# Fitting a minibinder to strands, loops and a charged helix

The site on UPF0125 protein BW43_00816, from Gammaproteobacteria, posed a problem of mixed chemistry. Its leucines and valines lay among charged side chains, spread over strands, loops and a helix rich in arginine and lysine. A binder had to cover greasy surface while leaving the nearby charges either a partner or access to water.

The target sequence: MVEIEVVYAALDQQVLLAVTVASGTSLRGAVQASGIAVRFPELDLADCPLGIFGKVVADAEARVVQSGDRIEIYRPLLVDPKEVRRLRAAKAALIKQQNS

The starting minibinder, 94 residues long: SLPIFTIRDFDEILRELLYNYPEESEEEVLRRMERILRRRIPGYNREMSRIVRRILHILFKDEPDEEDPYEVQSHIRDFMIVYEETRRRLRRLQ

Predicted starting complex, target first:
């Protein structure tokens, strides 16, 4: 048996669950076994992005959990650095254009 | 008493500051954000401040990384963990 944590930071609350799963369980399998969908039925646990330490795992079905892993369930991106930079630059250019 | 602070609140404040002050530097935006957070969060502390600074650094760096959006989400969650522990500690003192 392997002990891991599953975390989900929803917009209005966050949850951390301690979960024990069989050795050989994948990240996706561990999230599905955690019971987190009972608390957050809107989560698509089959397809949602999963990661560890802020790094998304490309093949969460194949990655086997290790003791002490903290699996992060990511919500839709609300603040994308590339989009932020692009939108700030565009808005700043409009301000300059109006002041010239 | 102040309402419970949420990720929605964090996100709305961050977006407002980033888009309404598009010519401000990372440090100028940080000062604005921390002014708001100190008013909204009883017990706002150095660990919360370090996390906010790290989030802004990722958002302002010159070379964005494809992993940056997930790093930002992870740091916002870390902020909320510190917030919840601080809130629980303060409620026990009542």
């Amino acid at each position: 048996m392997v002990e891991i944590e599953v975390v989900y930071a929803a917009l209005d609350q966050q949850v951390l669950l301690a979960v024990t799963v069989a050795s050989g369980t994948s990240l996706r399998g561990a999230v599905q076994a955690s019971g987190i969908a009972v608390r957050f039925p809107e989560l698509d646990l089959a397809d949602c992005p999963l990661g560890i330490f802020g790094k998304v795992v490309a093949d969460a079905e194949a990655r086997v959990v290790q003791s002490g892993d903290r699996i992060e369930i990511y919500r839709p991106l609300l603040v994308d650095p590339k989009e932020v930079r692009r939108l700030r630059a565009a808005k700043a250019a409009l301000i300059k254009q109006q002041n010239s | 008493s102040l309402p419970i602070f949420t990720i929605r609140d964090f996100d709305e404040i961050l977006r407002e500051l980033l888009y309404n002050y598009p010519e401000e530097s990372e440090e100028e935006v940080l000062r604005r954000m921390e002014r708001i957070l100190r008013r909204r969060i009883p017990g706002y502390n150095r660990e919360m401040s370090r996390i906010v600074r790290r989030i802004l650094h990722i958002l302002f760096k010159d070379e964005p990384d494809e992993e940056d959006p997930y790093e930002v989400q992870s740091h916002i969650r870390d902020f909320m963990i510190v917030y919840e522990e601080t809130r629980r500690r303060l409620r026990r003192l009542q």

All structures and binding outcomes here were predicted by a model, and none was measured in an experiment. A script made each candidate by mutating the incumbent, the best design up to that point. Mutations always refer to the binder.

## 1. I7V

In the binder's first helix, I7 rested against target A9 and L11 and shared a backbone hydrogen bond with the latter. Shortening it to valine left predicted affinity about the same, so the starting design stayed. Valine lost target A9 but kept its interactions with L11, which suggested that the extra carbon contributed little.

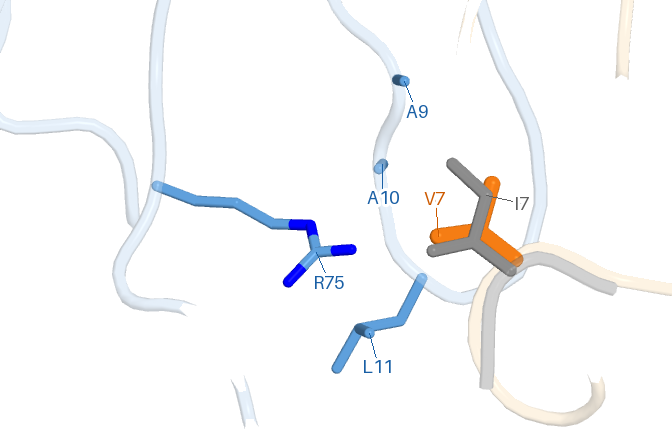
I7V near target A9, A10, L11 and R75, with the old side chain gray, the new one orange and target residues blue. Only one of the repeated predictions is pictured each time, with dashes for its possible hydrogen bonds; only those that persist from model to model count as bonds in the text.

## 2. R77I

R77, in the binder's fourth helix, lay across target strand residues V7, A9 and E72, forming a salt bridge with the glutamate. With isoleucine there, predicted affinity rose sharply, and this candidate became the incumbent.

I77 packed against target V7, Q14 and E72, and its backbone hydrogen-bonded to Q14. Nearby, binder S74 gained contact with target F53 and a hydrogen bond to the backbone of G54. A compact hydrophobic side chain probably let the helix settle against the strands, outweighing the lost salt bridge.

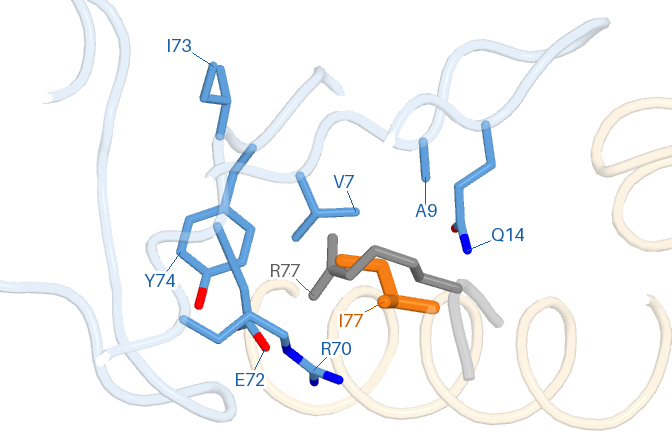
R77I among target V7, A9, Q14 and E72.

## 3. R8F/D78K

Both mutations replaced salt-bridging residues: R8 in the first helix paired with target D12, and D78 in the fourth with target R70. The modelled interaction got much weaker. F8 kept its hold on target L11 and reached L78, while K78 only grazed target F53. Losing the bridges and placing a positive charge near target R70 could explain the drop, though neither mutation was tested alone.

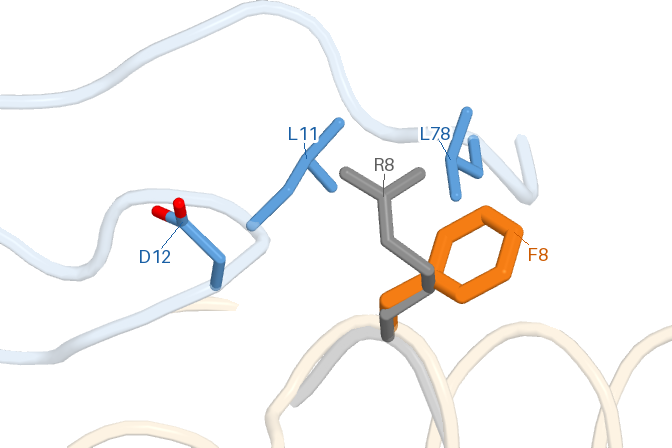
R8F beside target L11, D12 and L78.

## 4. E71D

E71, on the binder's fourth helix, formed a salt bridge with target K55. The shorter aspartate made no real difference by the score and was not kept. D71 merely brushed target F53 and G54, and binder E67 also lost its bridge to K55. These charge pairs seemed to be worth little, perhaps because water competed for them.

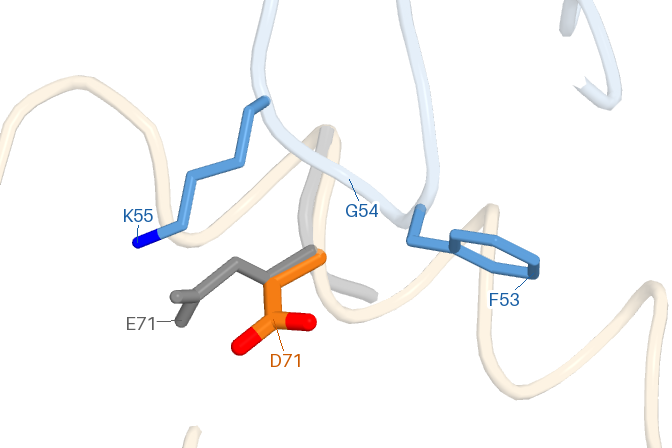
E71D near target F53, G54 and K55.

## 5. P69W

Early in the fourth helix, binder P69 touched target L77 and P81. The calculation was indifferent to tryptophan here, and the incumbent stood. W69 lay against target P76 and L77, while contacts elsewhere with target K55, R85 and A92 were lost. The large ring apparently traded interactions without adding to their net value.

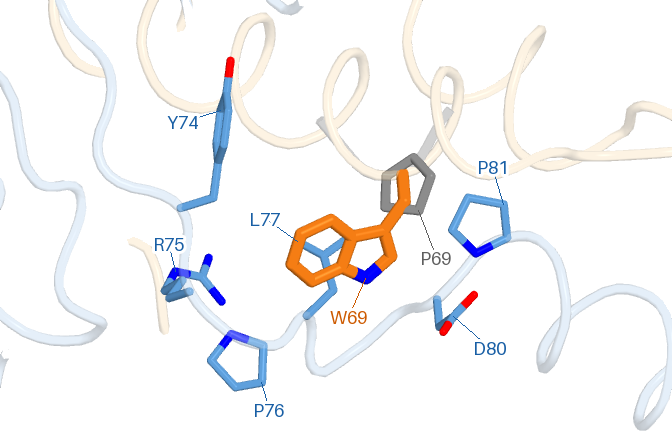
P69W alongside target P76, L77 and P81.

## 6. E71W/I77M

This candidate changed E71, the partner of target K55, and I77, which sat on target V7, Q14 and E72. Predicted affinity held level, and neither mutation was retained. W71 hardly reached the target, whereas M77 preserved the isoleucine's contacts and added target A9. A flexible hydrophobic side chain looked like an acceptable substitute.

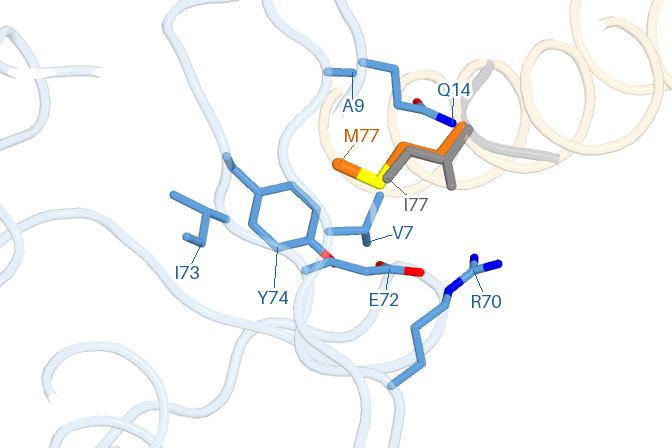
I77M among target V7, A9, Q14 and E72.

## 7. Y21F/E67P

Binder loop residue Y21 hydrogen-bonded through its backbone to target R88, and E67 in the fourth helix paired with target K55. The double mutant was inferior by the score. F21 kept the backbone bond, but P67 made little contact and binder P69 came away from target P81. Since other candidates lost the K55 bridge harmlessly, proline's constraint on the backbone was a plausible cause.

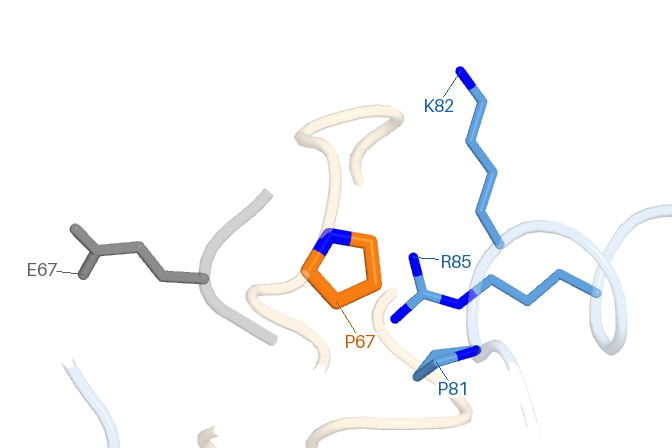
E67P near target P81, K82 and R85, with the old binder superimposed on the new pose.

## 8. E23D/I77Y

E23, in a binder loop, touched target A92, while I77 covered target V7, Q14 and E72. Predicted affinity fell steeply with these mutations. D23 was left with scant contact. Y77 reached target Y8, A9 and the backbone of I73 but lost Q14, and binder S74 slipped off target F53. The aromatic ring may have been too bulky for the helix to sit as before, although the loop mutation could also have contributed.

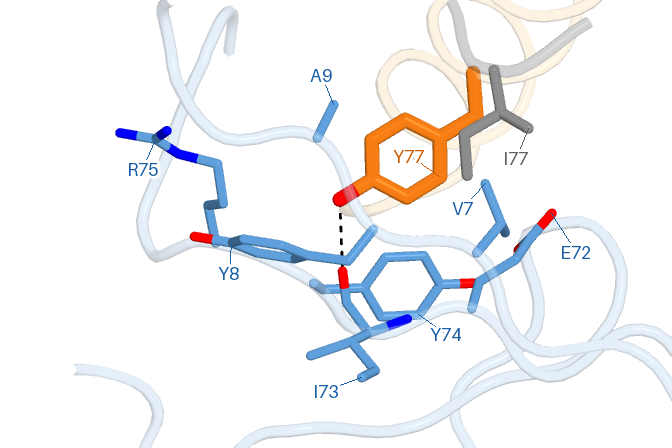
I77Y against target V7, Y8, A9, E72 and I73.

## 9. M80A

Farther along the fourth helix, binder M80 leaned on target Q14. Trimming it to alanine was disfavored by the calculation. A80 still touched the glutamine, but the hydrogen bond from the backbone of binder I77 to that residue disappeared. Methionine's bulk may have helped to hold this part of the interface in place.

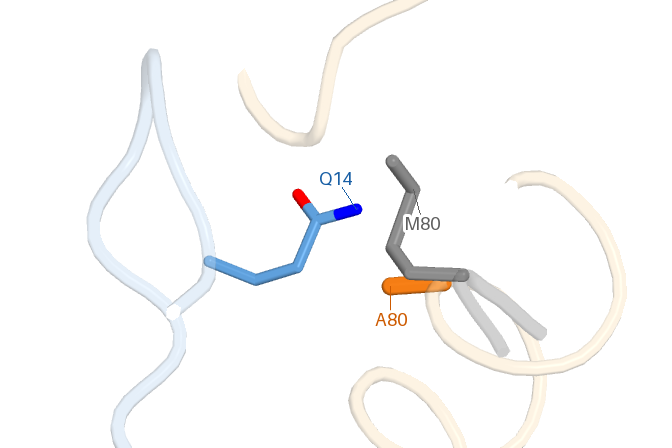
M80A next to target Q14.

## 10. E23N/D78Q

Neutral amides replaced E23, which touched target A92, and D78, which paired with target R70. The modelled interaction weakened. Neither new side chain made more than glancing contact, and a new contact between binder I81 and target R70 did not compensate. As in candidate 3, the result hinted that an acid at position 78 mattered, again with a second mutation clouding the inference.

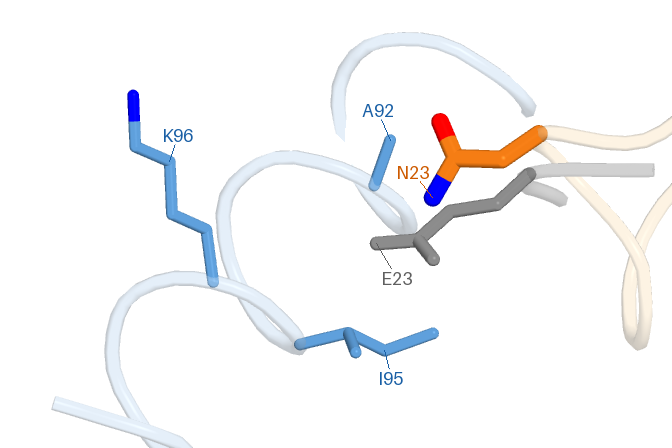
E23N near target A92, I95 and K96.

## 11. E67K

This mutation reversed the charge of E67, a salt-bridge partner of target K55. Predicted affinity scarcely moved, and the incumbent remained. K67 found no stable contact, and binder E71 lost its own bridge to the lysine, further evidence that pairing with target K55 was dispensable.

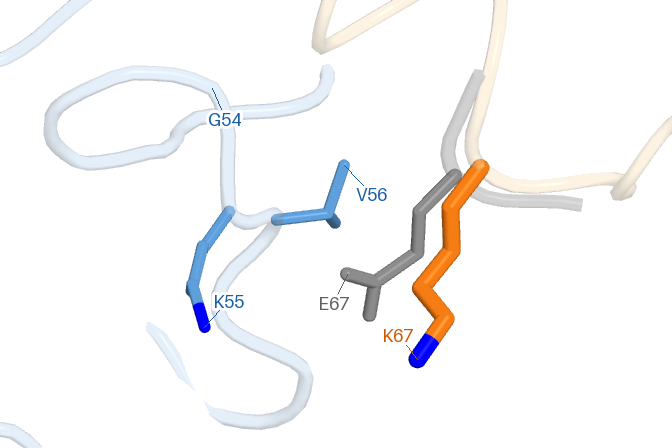
E67K near target G54, K55 and V56.

## 12. P69L

Leucine took the place of P69, which rested on target L77 and P81. The candidate roughly tied with the incumbent by the score and was set aside. L69 kept the same partners, while small gains elsewhere came with binder L18 and Y21 losing their grip on target R88. Proline's ring did not appear essential here.

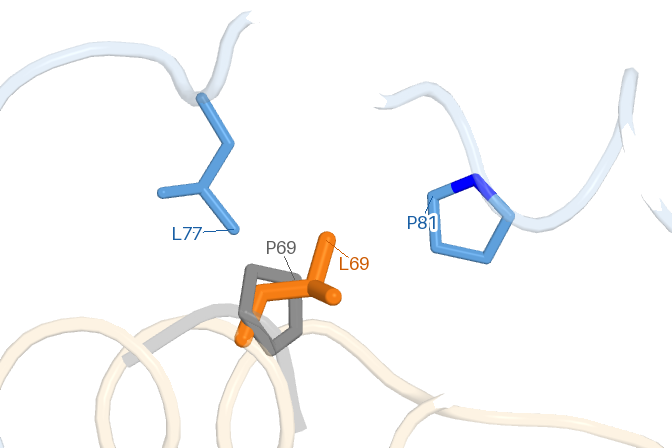
P69L against target L77 and P81.

## 13. S74L/I77N

In the fourth helix, S74 touched target F53 and hydrogen-bonded to E72 and the backbone of G54. One turn away, binder I77 met target V7, Q14 and E72. The calculation strongly disfavored mutating the pair. L74 stayed in contact but could not make serine's hydrogen bonds, and N77 retained only target V7. Swapping the polar and greasy positions probably mismatched this surface.

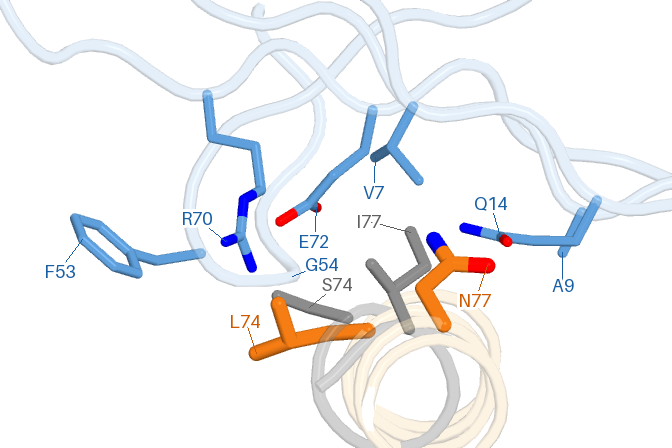
S74L and I77N with target V7, Q14, F53, G54 and E72.

## 14. Y19F/E71L

Y19, in the first helix, lay against target V84 and L87 with a backbone hydrogen bond to K91, while binder E71 paired with target K55. The modelled interaction was about as strong after mutation, so the incumbent stayed. F19 packed against target V84, L87 and R88, and L71 made only slight contact. The ring at position 19 seemed sufficient without its hydroxyl.

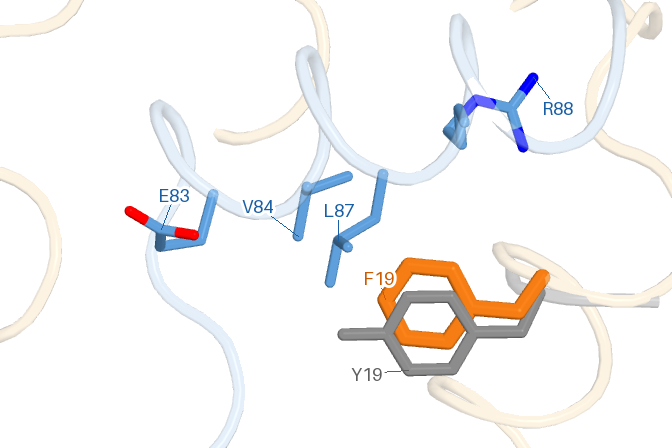
Y19F beside target E83, V84, L87 and R88.

## 15. P22L/E71R

Binder loop residue P22 met the target helix at R88, K91, A92 and I95, and binder E71 still bridged to target K55. This combination was superior by the score and became the incumbent.

L22 packed against target L87, R88 and K91, keeping the backbone hydrogen bond to R88. R71 only skimmed target G54, while binder E66 gained a salt bridge with target K82. Leucine may have suited the hydrocarbon stems of the helix's arginine and lysine, but the gain could not be assigned to either mutation alone.

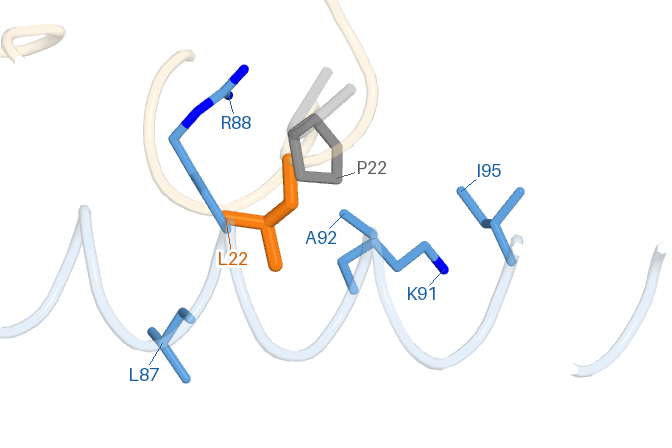
P22L along target L87, R88, K91, A92 and I95.

## 16. S74K/I77L

Lysine replaced S74, the hydrogen-bond partner of target G54 and E72, and leucine replaced I77, then touching target V7, A9, Q14 and E72. A large fall in predicted affinity followed. K74 lost the hydrogen bonds and brought its positive charge close to target R70, while L77 gained target Y8 but lost Q14. Charge repulsion was a likely factor, and leucine's different branching may have added to the cost.

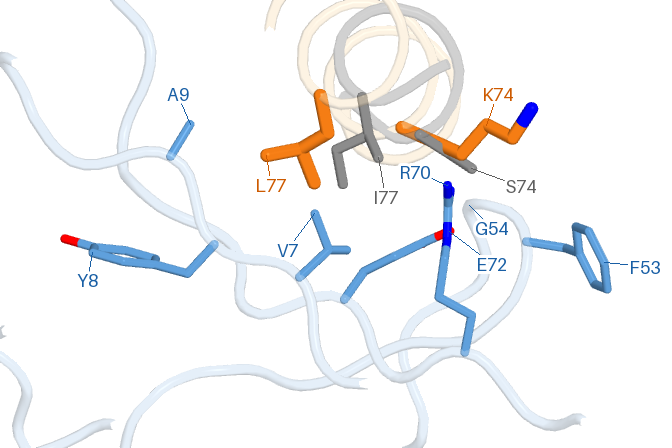
S74K and I77L among target V7, Y8, F53, R70 and E72.

## 17. D62K/I77V

D62, in a binder loop, only grazed target R85, whereas I77 was seated on target V7, A9, Q14 and E72. The calculation had no clear preference, and the mutations were dropped. K62 remained peripheral. V77 touched target V7, Q14 and R70 and kept the backbone bond to Q14, so a smaller branched side chain appeared adequate.

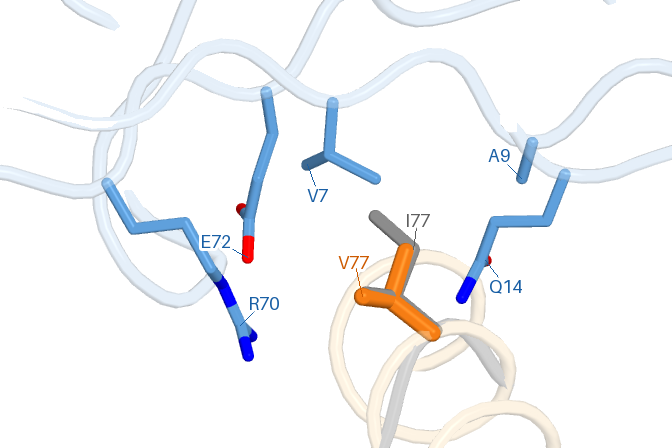
I77V with target V7, A9, Q14, R70 and E72.

## 18. D11E/L59Y

In the first helix, D11 formed a salt bridge with target R75 and touched L78. In the third, binder L59 touched target P81. The modelled interaction got stronger, making this candidate the incumbent.

E11 kept the aspartate's contacts and added a hydrogen bond to the backbone of target L78. Y59 spread over target V79, P81 and V84 and hydrogen-bonded to the backbone of V79. Longer side chains probably helped by reaching the loop's backbone, though their separate contributions remained unknown.

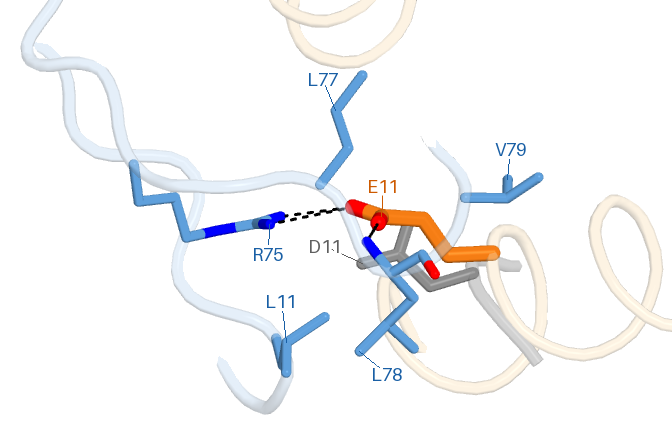
D11E near target R75, L77, L78 and V79.

## 19. E67L/R71Q

On the fourth helix, E67 touched target V56 and hydrogen-bonded to its backbone, while binder R71 rested on target G54. Predicted affinity was essentially unchanged, and the incumbent held. L67 and Q71 kept the respective packing contacts, suggesting that neither the hydrogen bond nor the arginine's charge was needed.

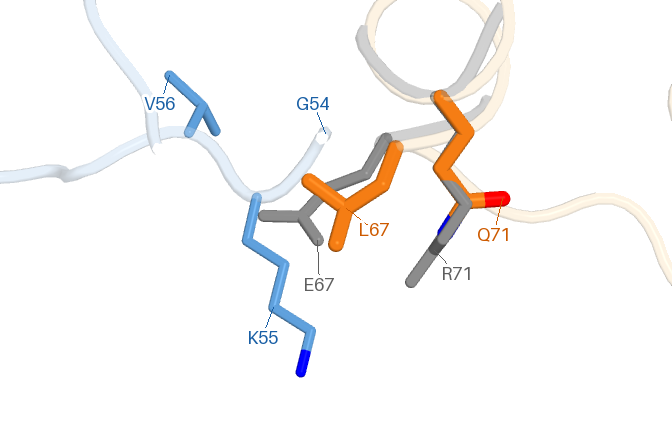
E67L and R71Q beside target G54, K55 and V56.

## What this target wants from a binder

The best design was candidate 18, which carried D11E/P22L/L59Y/E71R/R77I. It was far superior to the start by the score, and its interface was predicted with confidence.

Its sequence: SLPIFTIRDFEEILRELLYNYLEESEEEVLRRMERILRRRIPGYNREMSRIVRRILHIYFKDEPDEEDPYRVQSHIIDFMIVYEETRRRLRRLQ

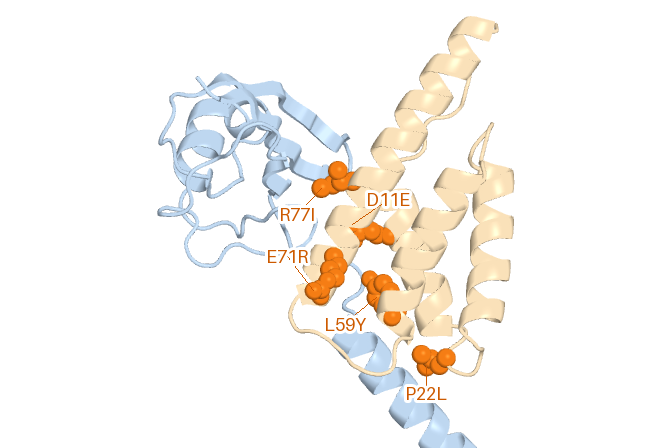
The final complex, with the target pale blue, the binder pale orange and side chains that differ from the start shown as orange spheres.

On the target strands, the predictions favored a modest hydrophobic side chain at binder position 77, against target V7 and Q14. Isoleucine gave the only gain traced to a single mutation, and methionine and valine were tolerated in double mutants. The favored surroundings were a small hydrogen-bonding serine at 74, an acid at 78 facing target R70, and methionine over alanine at 80.

Along the target's loops and helix, the favored designs kept backbone hydrogen bonds from binder positions 7 and 8 to target L11, with R8 pairing with target D12. They reached the backbone of target L78 and V79 using glutamate at 11 and tyrosine at 59, and met the helix with an aromatic ring at 19 and leucine at 22. Much of this evidence came from paired mutations. Binder positions 67, 69 and 71 were largely permissive, and salt bridges to target K55 offered little predicted benefit.

The calculation disfavored arginine at 77, along with combinations that put tyrosine, asparagine or leucine there, enlarged residue 74, removed the acid at 78 or placed proline at 67. Overall, it favored compact hydrophobic packing bordered by polar groups that could reach a suitable partner.